A tryptophan stood out from one helix of the target, a thioredoxin-like fold domain-containing protein. Farther along that helix a methionine lay among charged and polar side chains, and nearby loops supplied a phenylalanine and a lysine. A helical minibinder of 64 residues was modelled against this surface.

Target sequence: MKFKVEERIIAPKEVIVGDPDAKVLIVEYGDYESSETAKTHDVVRQLLETYKGKIKYNFRHFPLTKIHQRSFKAAEAAIGAAQEGKFWEMHEILLQHQRTLGTISLKGYARDAGVNSKHFLDDLMNSKYGWYVREDQMEGADAGVTGPALFINGERFEGKPTLQNLSASITQALKSRKKVSQRA

Starting binder: ENDIEEYKNSRPYRRVRSAFEAAGDEEPAERFIRSVENVRSSEELRQVADEFFDLAFDLVESRR

Folding the sequences together gives this model.
């Protein structure tokens, strides 16, 4: 008996929020237990609305595992939700509950995000997505990331990630380019 | 068994191996390969994979 193999793993770098044809790509490396990531999320949500049709956003996982116990599993849970097209919903819930990221809670959050897989908890316990988190960590480290960070069209964003500062950078990027040319 | 083969064909395995080889020291890469091949269970594979990832990640970070 041969199991039908329809499932492929959707890597974090493939998960685009916003307009996939947009000229400006924002890449964030983030950590579900870092308050900086939650604050940046509030700004990104506003940017996606303000620049609807003009920007796209990709979240990469950079859990600070030396100081945060639950961030790695939260990252895996977000990847699991992404397999069913529920990344953004799960991402929001995880950042709203940064102090309650135990594995049982993650199952509940996934259900609230609309994840239907009966194997969600087992996949977390078996670290099915763990290597994708580690790939993001390593790629971030290669790019000089040591904590939460933002890149706009491949250039590291410097300064405080406020709505004003990020809007200024996005506006400049829109003037300079027709298409995103960031390498994956 | 099957878990070992799957891991050895994965990007994380190749990335860890590449980090050690790029440092120009063959022994850590050889030790990693040997440790993966000698695991006796899926749990031991995860432990070995985590341990060597941490070493490779620290190596990459330290070059900055």
């Amino acid at each position: 008996m041969k199991f039908k193999v329809e499932e492929r793993i959707i890597a974090p770098k493939e998960v685009i929020v916003g307009d996939p044809d947009a000229k400006v790509l924002i890449v964030e490396y983030g950590d579900y237990e870092s308050s900086e990531t939650a604050k940046t999320h509030d700004v990104v949500r506003q940017l996606l609305e303000t620049y609807k049709g003009k920007i796209k956003y990709n979240f990469r996982h950079f859990p600070l595992t030396k100081i945060h116990q639950r961030s790695f599993k939260a990252a895996e849970a977000a990847i699991g939700a992404a397999q069913e097209g529920k990344f953004w919903e799960m991402h929001e819930i995880l950042l709203q509950h940064q102090r309650t990221l135990g594995t049982i809670s993650l199952k509940g959050y996934a259900r609230d995000a609309g994840v239907n897989s009966k194997h969600f908890l087992d996949d977390l316990m078996n670290s099915k997505y763990g290597w994708y988190v580690r790939e993001d960590q390593m790629e971030g480290a290669d790019a000089g990331v040591t904590g939460p960070a933002l890149f706009i069209n491949g250039e590291r964003f410097e300064g405080k990630p406020t709505l004003q500062n990020l809007s200024a950078s996005i506006t400049q990027a829109l003037k300079s380019r027709k298409k995103v040319s960031q390498r994956a | 068994e099957n878990d070992i083969e799957e891991y050895k064909n994965s990007r994380p395995y190749r990335r860890v191996r590449s980090a050690f080889e790029a440092a120009g020291d063959e022994e850590p890469a050889e030790r990693f390969i040997r440790s993966v091949e000698n695991v006796r269970s899926s749990e031991e594979l995860r432990q070995v994979a985590d341990e060597f990832f941490d070493l490779a990640f620290d190596l990459v970070e330290s070059r900055r």

At the outset, Tyr7 and Pro12 of the binder rested against the target's Trp131. From the binder's fourth helix, Phe53, Phe57 and Val60 gathered around target Met138, flanked by salt bridges. Each mutant was made from the best design so far, called the template, and compared with it. All structures and effects on binding described here came from calculation and would have to be checked by experiment.

Pro12Leu, in the binder's second helix, was predicted to boost binding greatly. Proline had touched only Trp131 of the target, whereas leucine kept that contact and also reached Arg134 and Glu135. Long charged side chains have hydrocarbon stems, and the leucine probably profited from the nonpolar surface that these formed beside the indole ring. This mutant became the template.

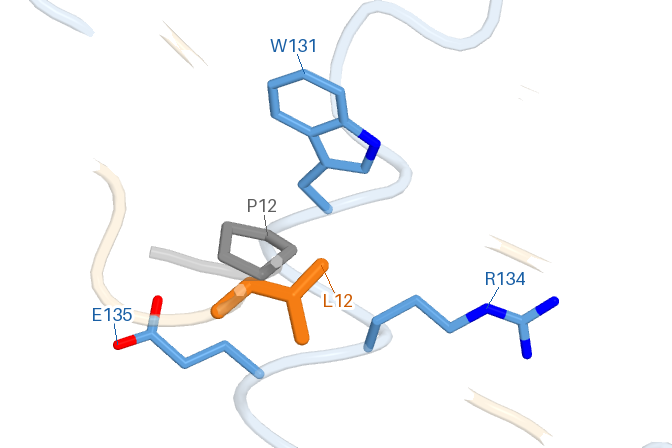
Pro12Leu beside target Trp131, Arg134 and Glu135, with the old side chain in gray, the new one in orange and target residues in blue. Only one of the repeated predictions is pictured each time, with dashes for its possible hydrogen bonds; some don't hold up in repeat predictions, and the text doesn't count them.

The calculation strongly disfavored Asn2Pro/Phe53Asp. Asn2, in the binder's first helix, had made no lasting contact, while Phe53 had lain against target Arg134, Gln137 and Met138. The mutant could not be placed reliably on the target. Burying a carboxylate in place of an aromatic ring seemed the likelier cause, although the proline might also have disturbed its helix.

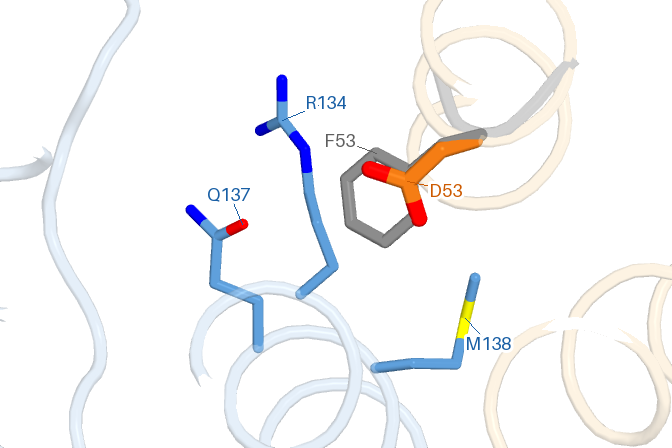
Phe53Asp, with the mutant superimposed on the template's pose, beside target Arg134, Gln137 and Met138.

Ala56Ile, in the fourth helix, was expected to hurt binding severely. The alanine had only grazed target Met138, and with isoleucine no dependable bound arrangement emerged. There may have been too little room for a larger side chain, though no new contacts were available to show this.

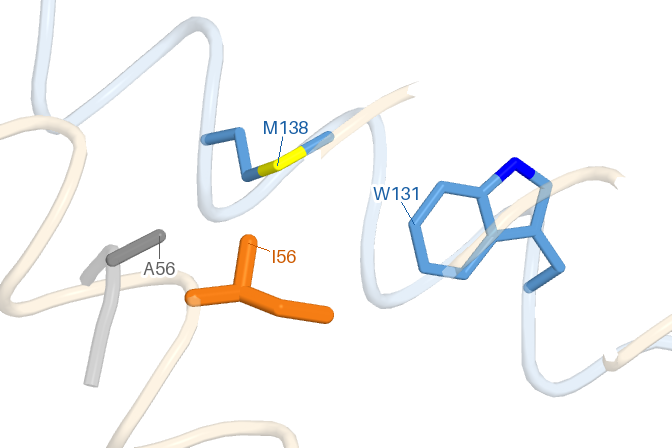
Ala56Ile near target Trp131 and Met138.

Glu61Gln/Arg64Asn, at the binder's C-terminal end, was favored by the calculation. Glu61 had formed a salt bridge with target Lys66, and the glutamine instead hydrogen-bonded to the backbone of target Val145. Arg64 had lacked a steady partner, but the asparagine hydrogen-bonded to the backbone of target Ala141 and lay against Gly144. Elsewhere, binder Phe57 lost touch with target Met138. Neutral amides pair well with exposed peptide groups, which may explain the gain, but the share of each mutation remained unknown. Both were carried forward.

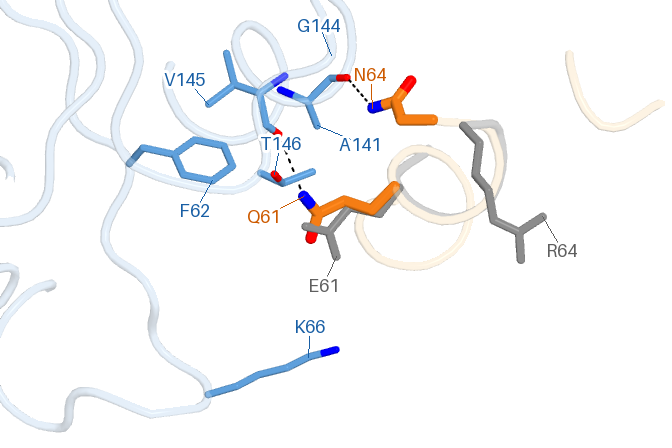
Glu61Gln/Arg64Asn among target Phe62, Lys66, Ala141, Gly144, Val145 and Thr146.

For Arg15Met, in the second helix, the prediction was a large boost in binding. In the template, the arginine had leaned on target Met138 and Glu139 and formed salt bridges with Glu139 and Asp142. Methionine gave up the ion pairs and settled against target Glu135, Met138 and Glu139. Binder Phe57 regained target Met138, and at target Trp131 the binder's Ser10 came into contact as its Leu45 drew away. Exposed salt bridges often yield little because water competes for both partners, so a flexible nonpolar chain covering the target's methionine was plausibly worth more. Met15 joined the template.

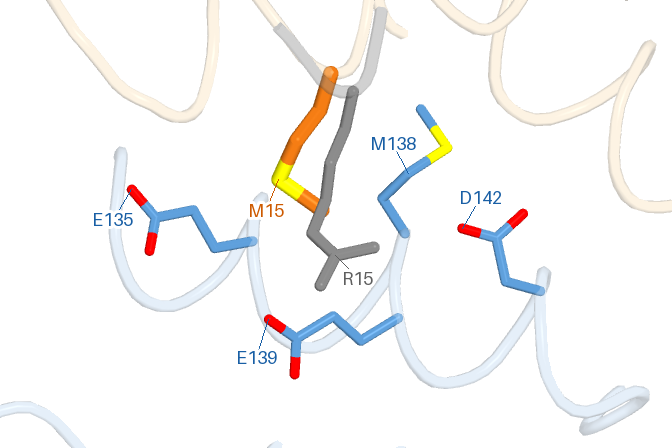
Arg15Met with target Glu135, Met138, Glu139 and Asp142.

Gln47Arg left predicted binding essentially unchanged. Neither side chain at this position in the fourth helix engaged the target steadily, so the added charge apparently found no partner there. The template kept its glutamine.

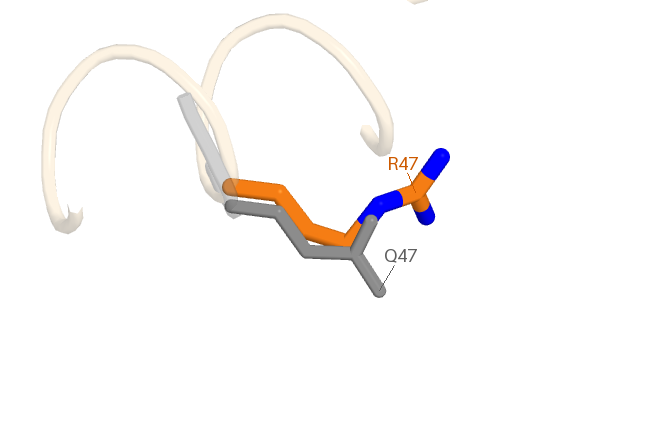
Gln47Arg, with no target residue near enough to be drawn.

The calculation was indifferent to Asp58Ala. The aspartate, on the fourth helix, had formed a salt bridge with target Lys66, and alanine put nothing in its place. Either that ion pair was worth little, or alanine's preference for helices offset its loss. The mutation was not retained.

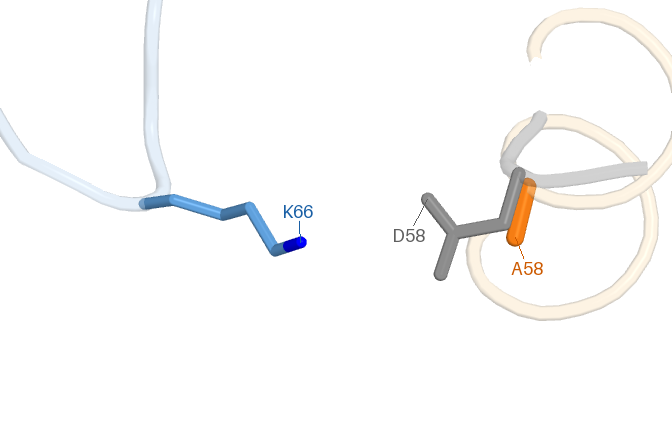
Asp58Ala opposite target Lys66.

Glu21Leu, in the second helix, was expected neither to help nor to hurt. Both the glutamate and the leucine stayed clear of the target, leaving the new hydrophobic group with nothing to cover across the interface. The template stayed as it was.

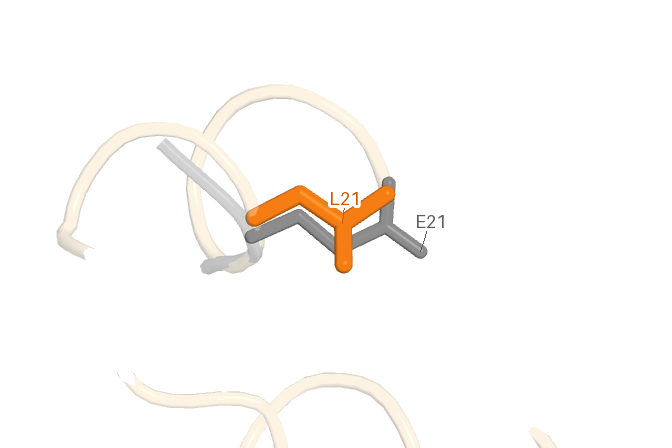
Glu21Leu, with no target residue within drawing range.

With Ala49Gly, computed binding stayed about level, and the mutant was set aside. Neither residue held a persistent contact with the target. Glycine tends to loosen helices, but any such cost to the binder's fourth helix did not register.

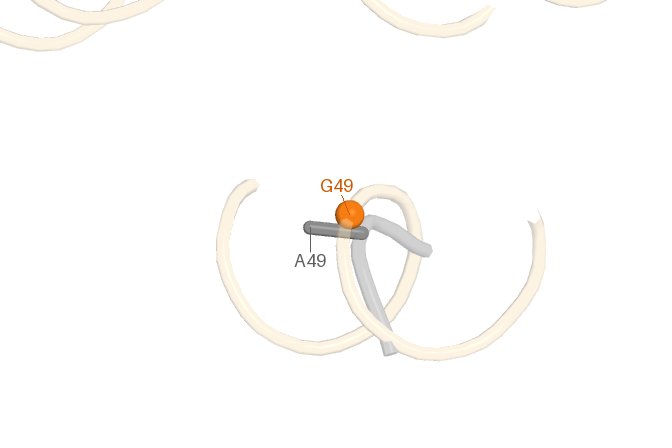
Ala49Gly, with the target too distant to appear.

Asp3Leu/Leu59Ala was neither favored nor disfavored. In the first helix, the new leucine reached target Trp131, which the aspartate had not done, while binder position 59 in the fourth helix had no regular partner before or after. An added contact with the tryptophan thus brought no net advantage in this pairing, and neither mutation was kept.

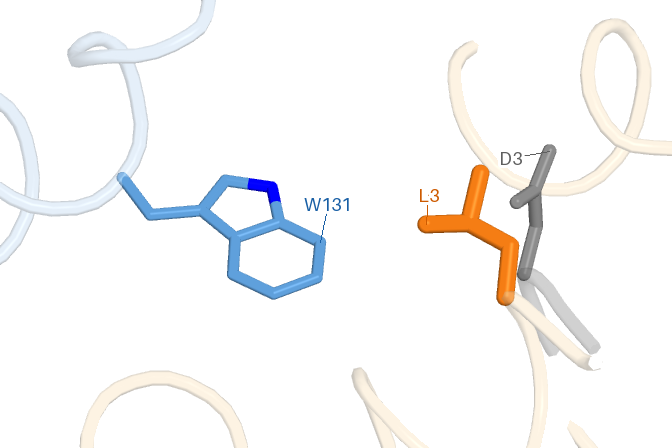
Asp3Leu beside target Trp131.

Arg11Lys/Leu12Asn, in the second helix, was predicted to diminish binding sharply. Arg11 had formed salt bridges with target Glu135 and Glu139. Lysine lost these, although it still touched Glu135 and remained near the like charge of target Lys13. Asparagine kept the leucine's contact with target Trp131 but traded its packing against Arg134 and Glu135 for a hydrogen bond to Glu135. Binder Ala49 met the tryptophan as Ser10 left it, and binder Asp54 paired with target Arg134.

A penalty for losing nonpolar cover would agree with the earlier result for Pro12Leu, but the broken salt bridges might also have mattered. The template retained Arg11 and Leu12.

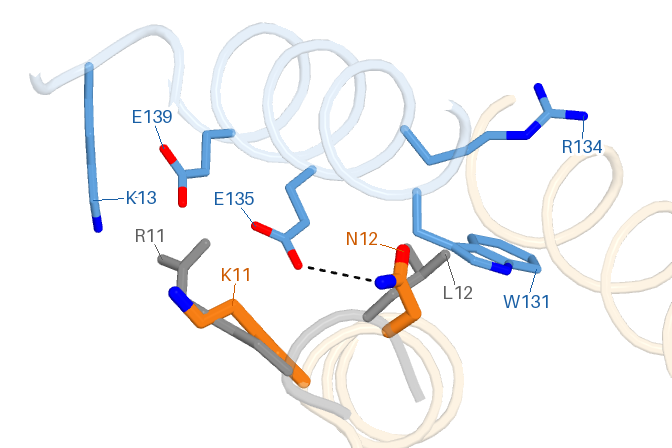
Arg11Lys/Leu12Asn with target Lys13, Trp131, Arg134, Glu135 and Glu139.

Val36Ile/Asp58Ala made no appreciable difference to predicted binding and was not adopted. Position 36, in the binder's third helix, lay outside the interface with either side chain. Removing binder Asp58 again broke the salt bridge to target Lys66, strengthening the inference that this pair was dispensable.

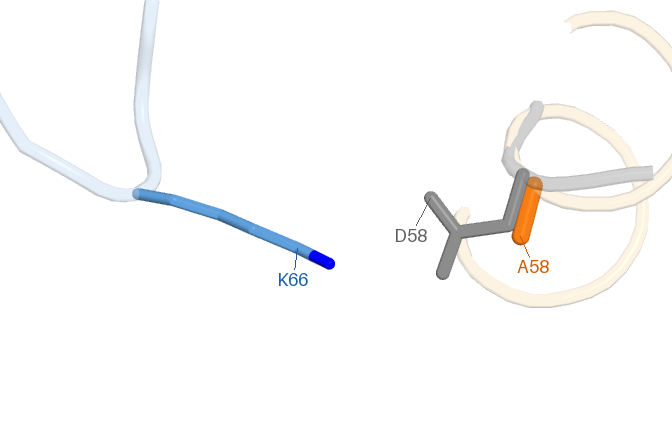
Asp58Ala from the double mutant, shown with target Lys66.

On its own, Leu59Ala was neutral in the calculation, and the template was left alone. Neither leucine nor alanine made steady contact with the target. Although its neighbor in the binder, Val60, sat in the interface, the turn of the helix presumably pointed this side chain elsewhere.

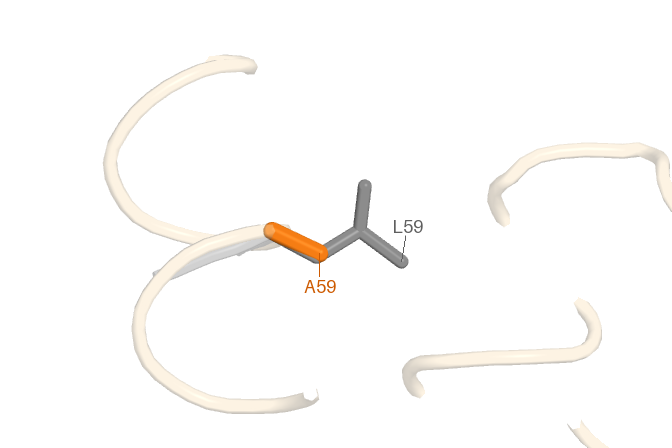
Leu59Ala, with no target residue close enough to show.

Tyr7Phe, in the first helix, was expected to hurt binding. Tyrosine had rested against target Trp131, whereas phenylalanine merely brushed it. The two differ only by a hydroxyl group, which perhaps extended the contact surface or helped position the ring, since no hydrogen bond to the target was seen. The tyrosine stayed.

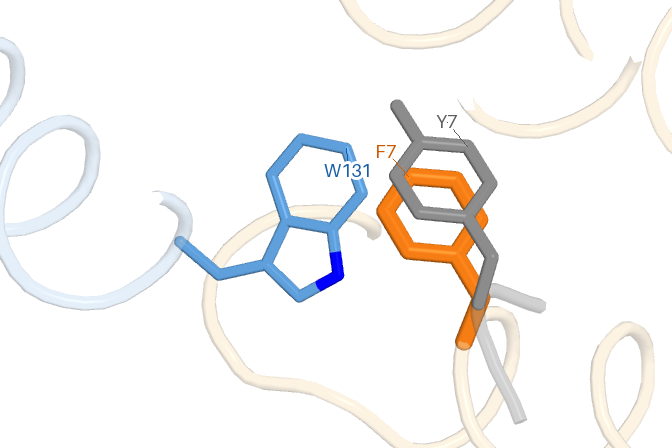
Tyr7Phe next to target Trp131.

Glu6Ala/Ala56Leu was heavily disfavored by the calculation. Shortening Glu6 in the first helix removed its contact with target Trp131, while leucine pressed against target Met138, which Ala56 had scarcely reached. Binder Ala49 picked up the tryptophan, but binder Ser10, Arg11 and Leu12 lost their packing against target Trp131, Glu135 and Arg134, respectively. Together with Ala56Ile, this suggested that bulk at position 56 displaced other parts of the interface, although the loss of Glu6 could have contributed. Both mutations were dropped.

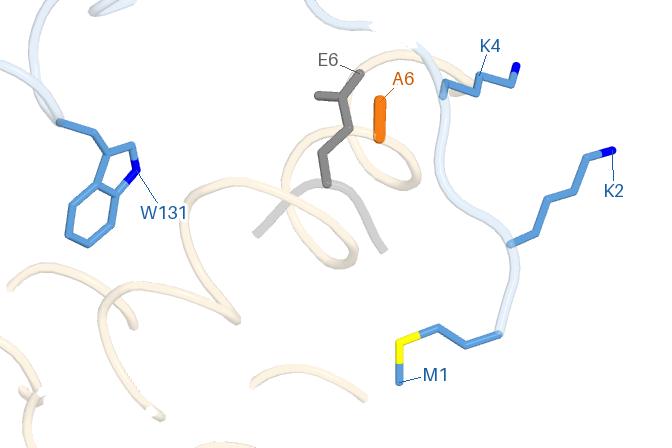
Glu6Ala with target Met1, Lys2, Lys4 and Trp131.

Phe53Leu was predicted to diminish binding greatly. The leucine, on the fourth helix, still touched target Arg134 and Met138 but no longer reached Gln137. Binder Ser10 slipped off target Trp131, and binder Arg11 and Met15 ceased to pack against target Glu135. New contacts did not compensate: binder Ala49 touched the tryptophan, binder Asp50 hydrogen-bonded to it, and binder Asp54 paired with target Arg134. Hydrophobicity alone therefore seemed insufficient at this position, where the broad, flat ring may have helped seat the whole binder.

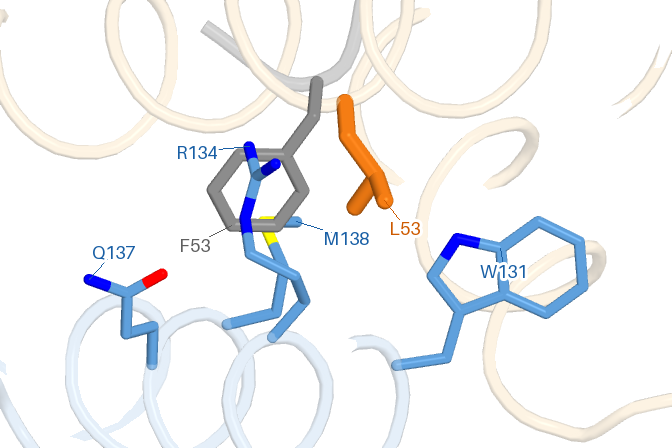
Phe53Leu with target Trp131, Arg134, Gln137 and Met138.

The best design overall was Pro12Leu/Arg15Met/Glu61Gln/Arg64Asn, which the calculation strongly favored over the starting binder. Its interface was modelled with confidence. The hydrogen bond from binder Asn64 to the target backbone persisted in it, whereas that from Gln61 was no longer among the steady contacts.

Final binder: ENDIEEYKNSRLYRMVRSAFEAAGDEEPAERFIRSVENVRSSEELRQVADEFFDLAFDLVQSRN

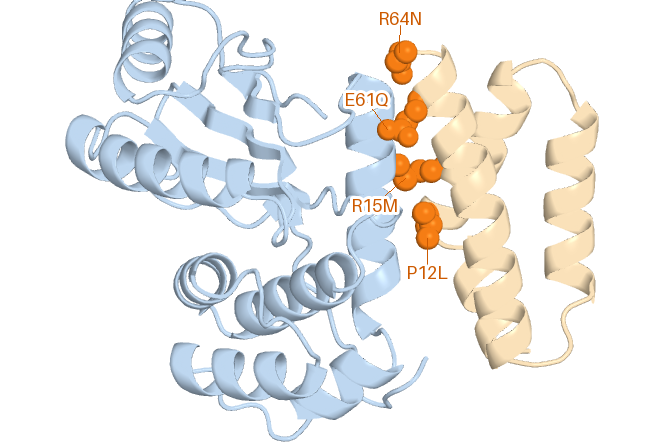
The final complex, with the target in pale blue, the binder in pale orange and the side chains that differ from the start as orange spheres.

Against this target, the predictions favored a binder that laid nonpolar side chains along the helix bearing Trp131 and Met138, covering the stems of its charged residues as well. The clearest preferences in the binder were leucine at 12, methionine at 15 and an aromatic ring at 53, with tyrosine preferred to phenylalanine at 7. Binder Phe57 and Val60 extended this surface, and Asp50 and Arg63 bordered it with salt bridges, though none of these was varied. Amides at binder positions 61 and 64, near the target's backbone, were favored as a pair, and the case for arginine at 11 likewise rested on a double mutant.

The changes to avoid, as computed, were a smaller or charged residue at binder position 53, added bulk at 56 and probably a polar residue at 12. Little was predicted to depend on the salt bridge to target Lys66 or on the mutations tried outside the interface.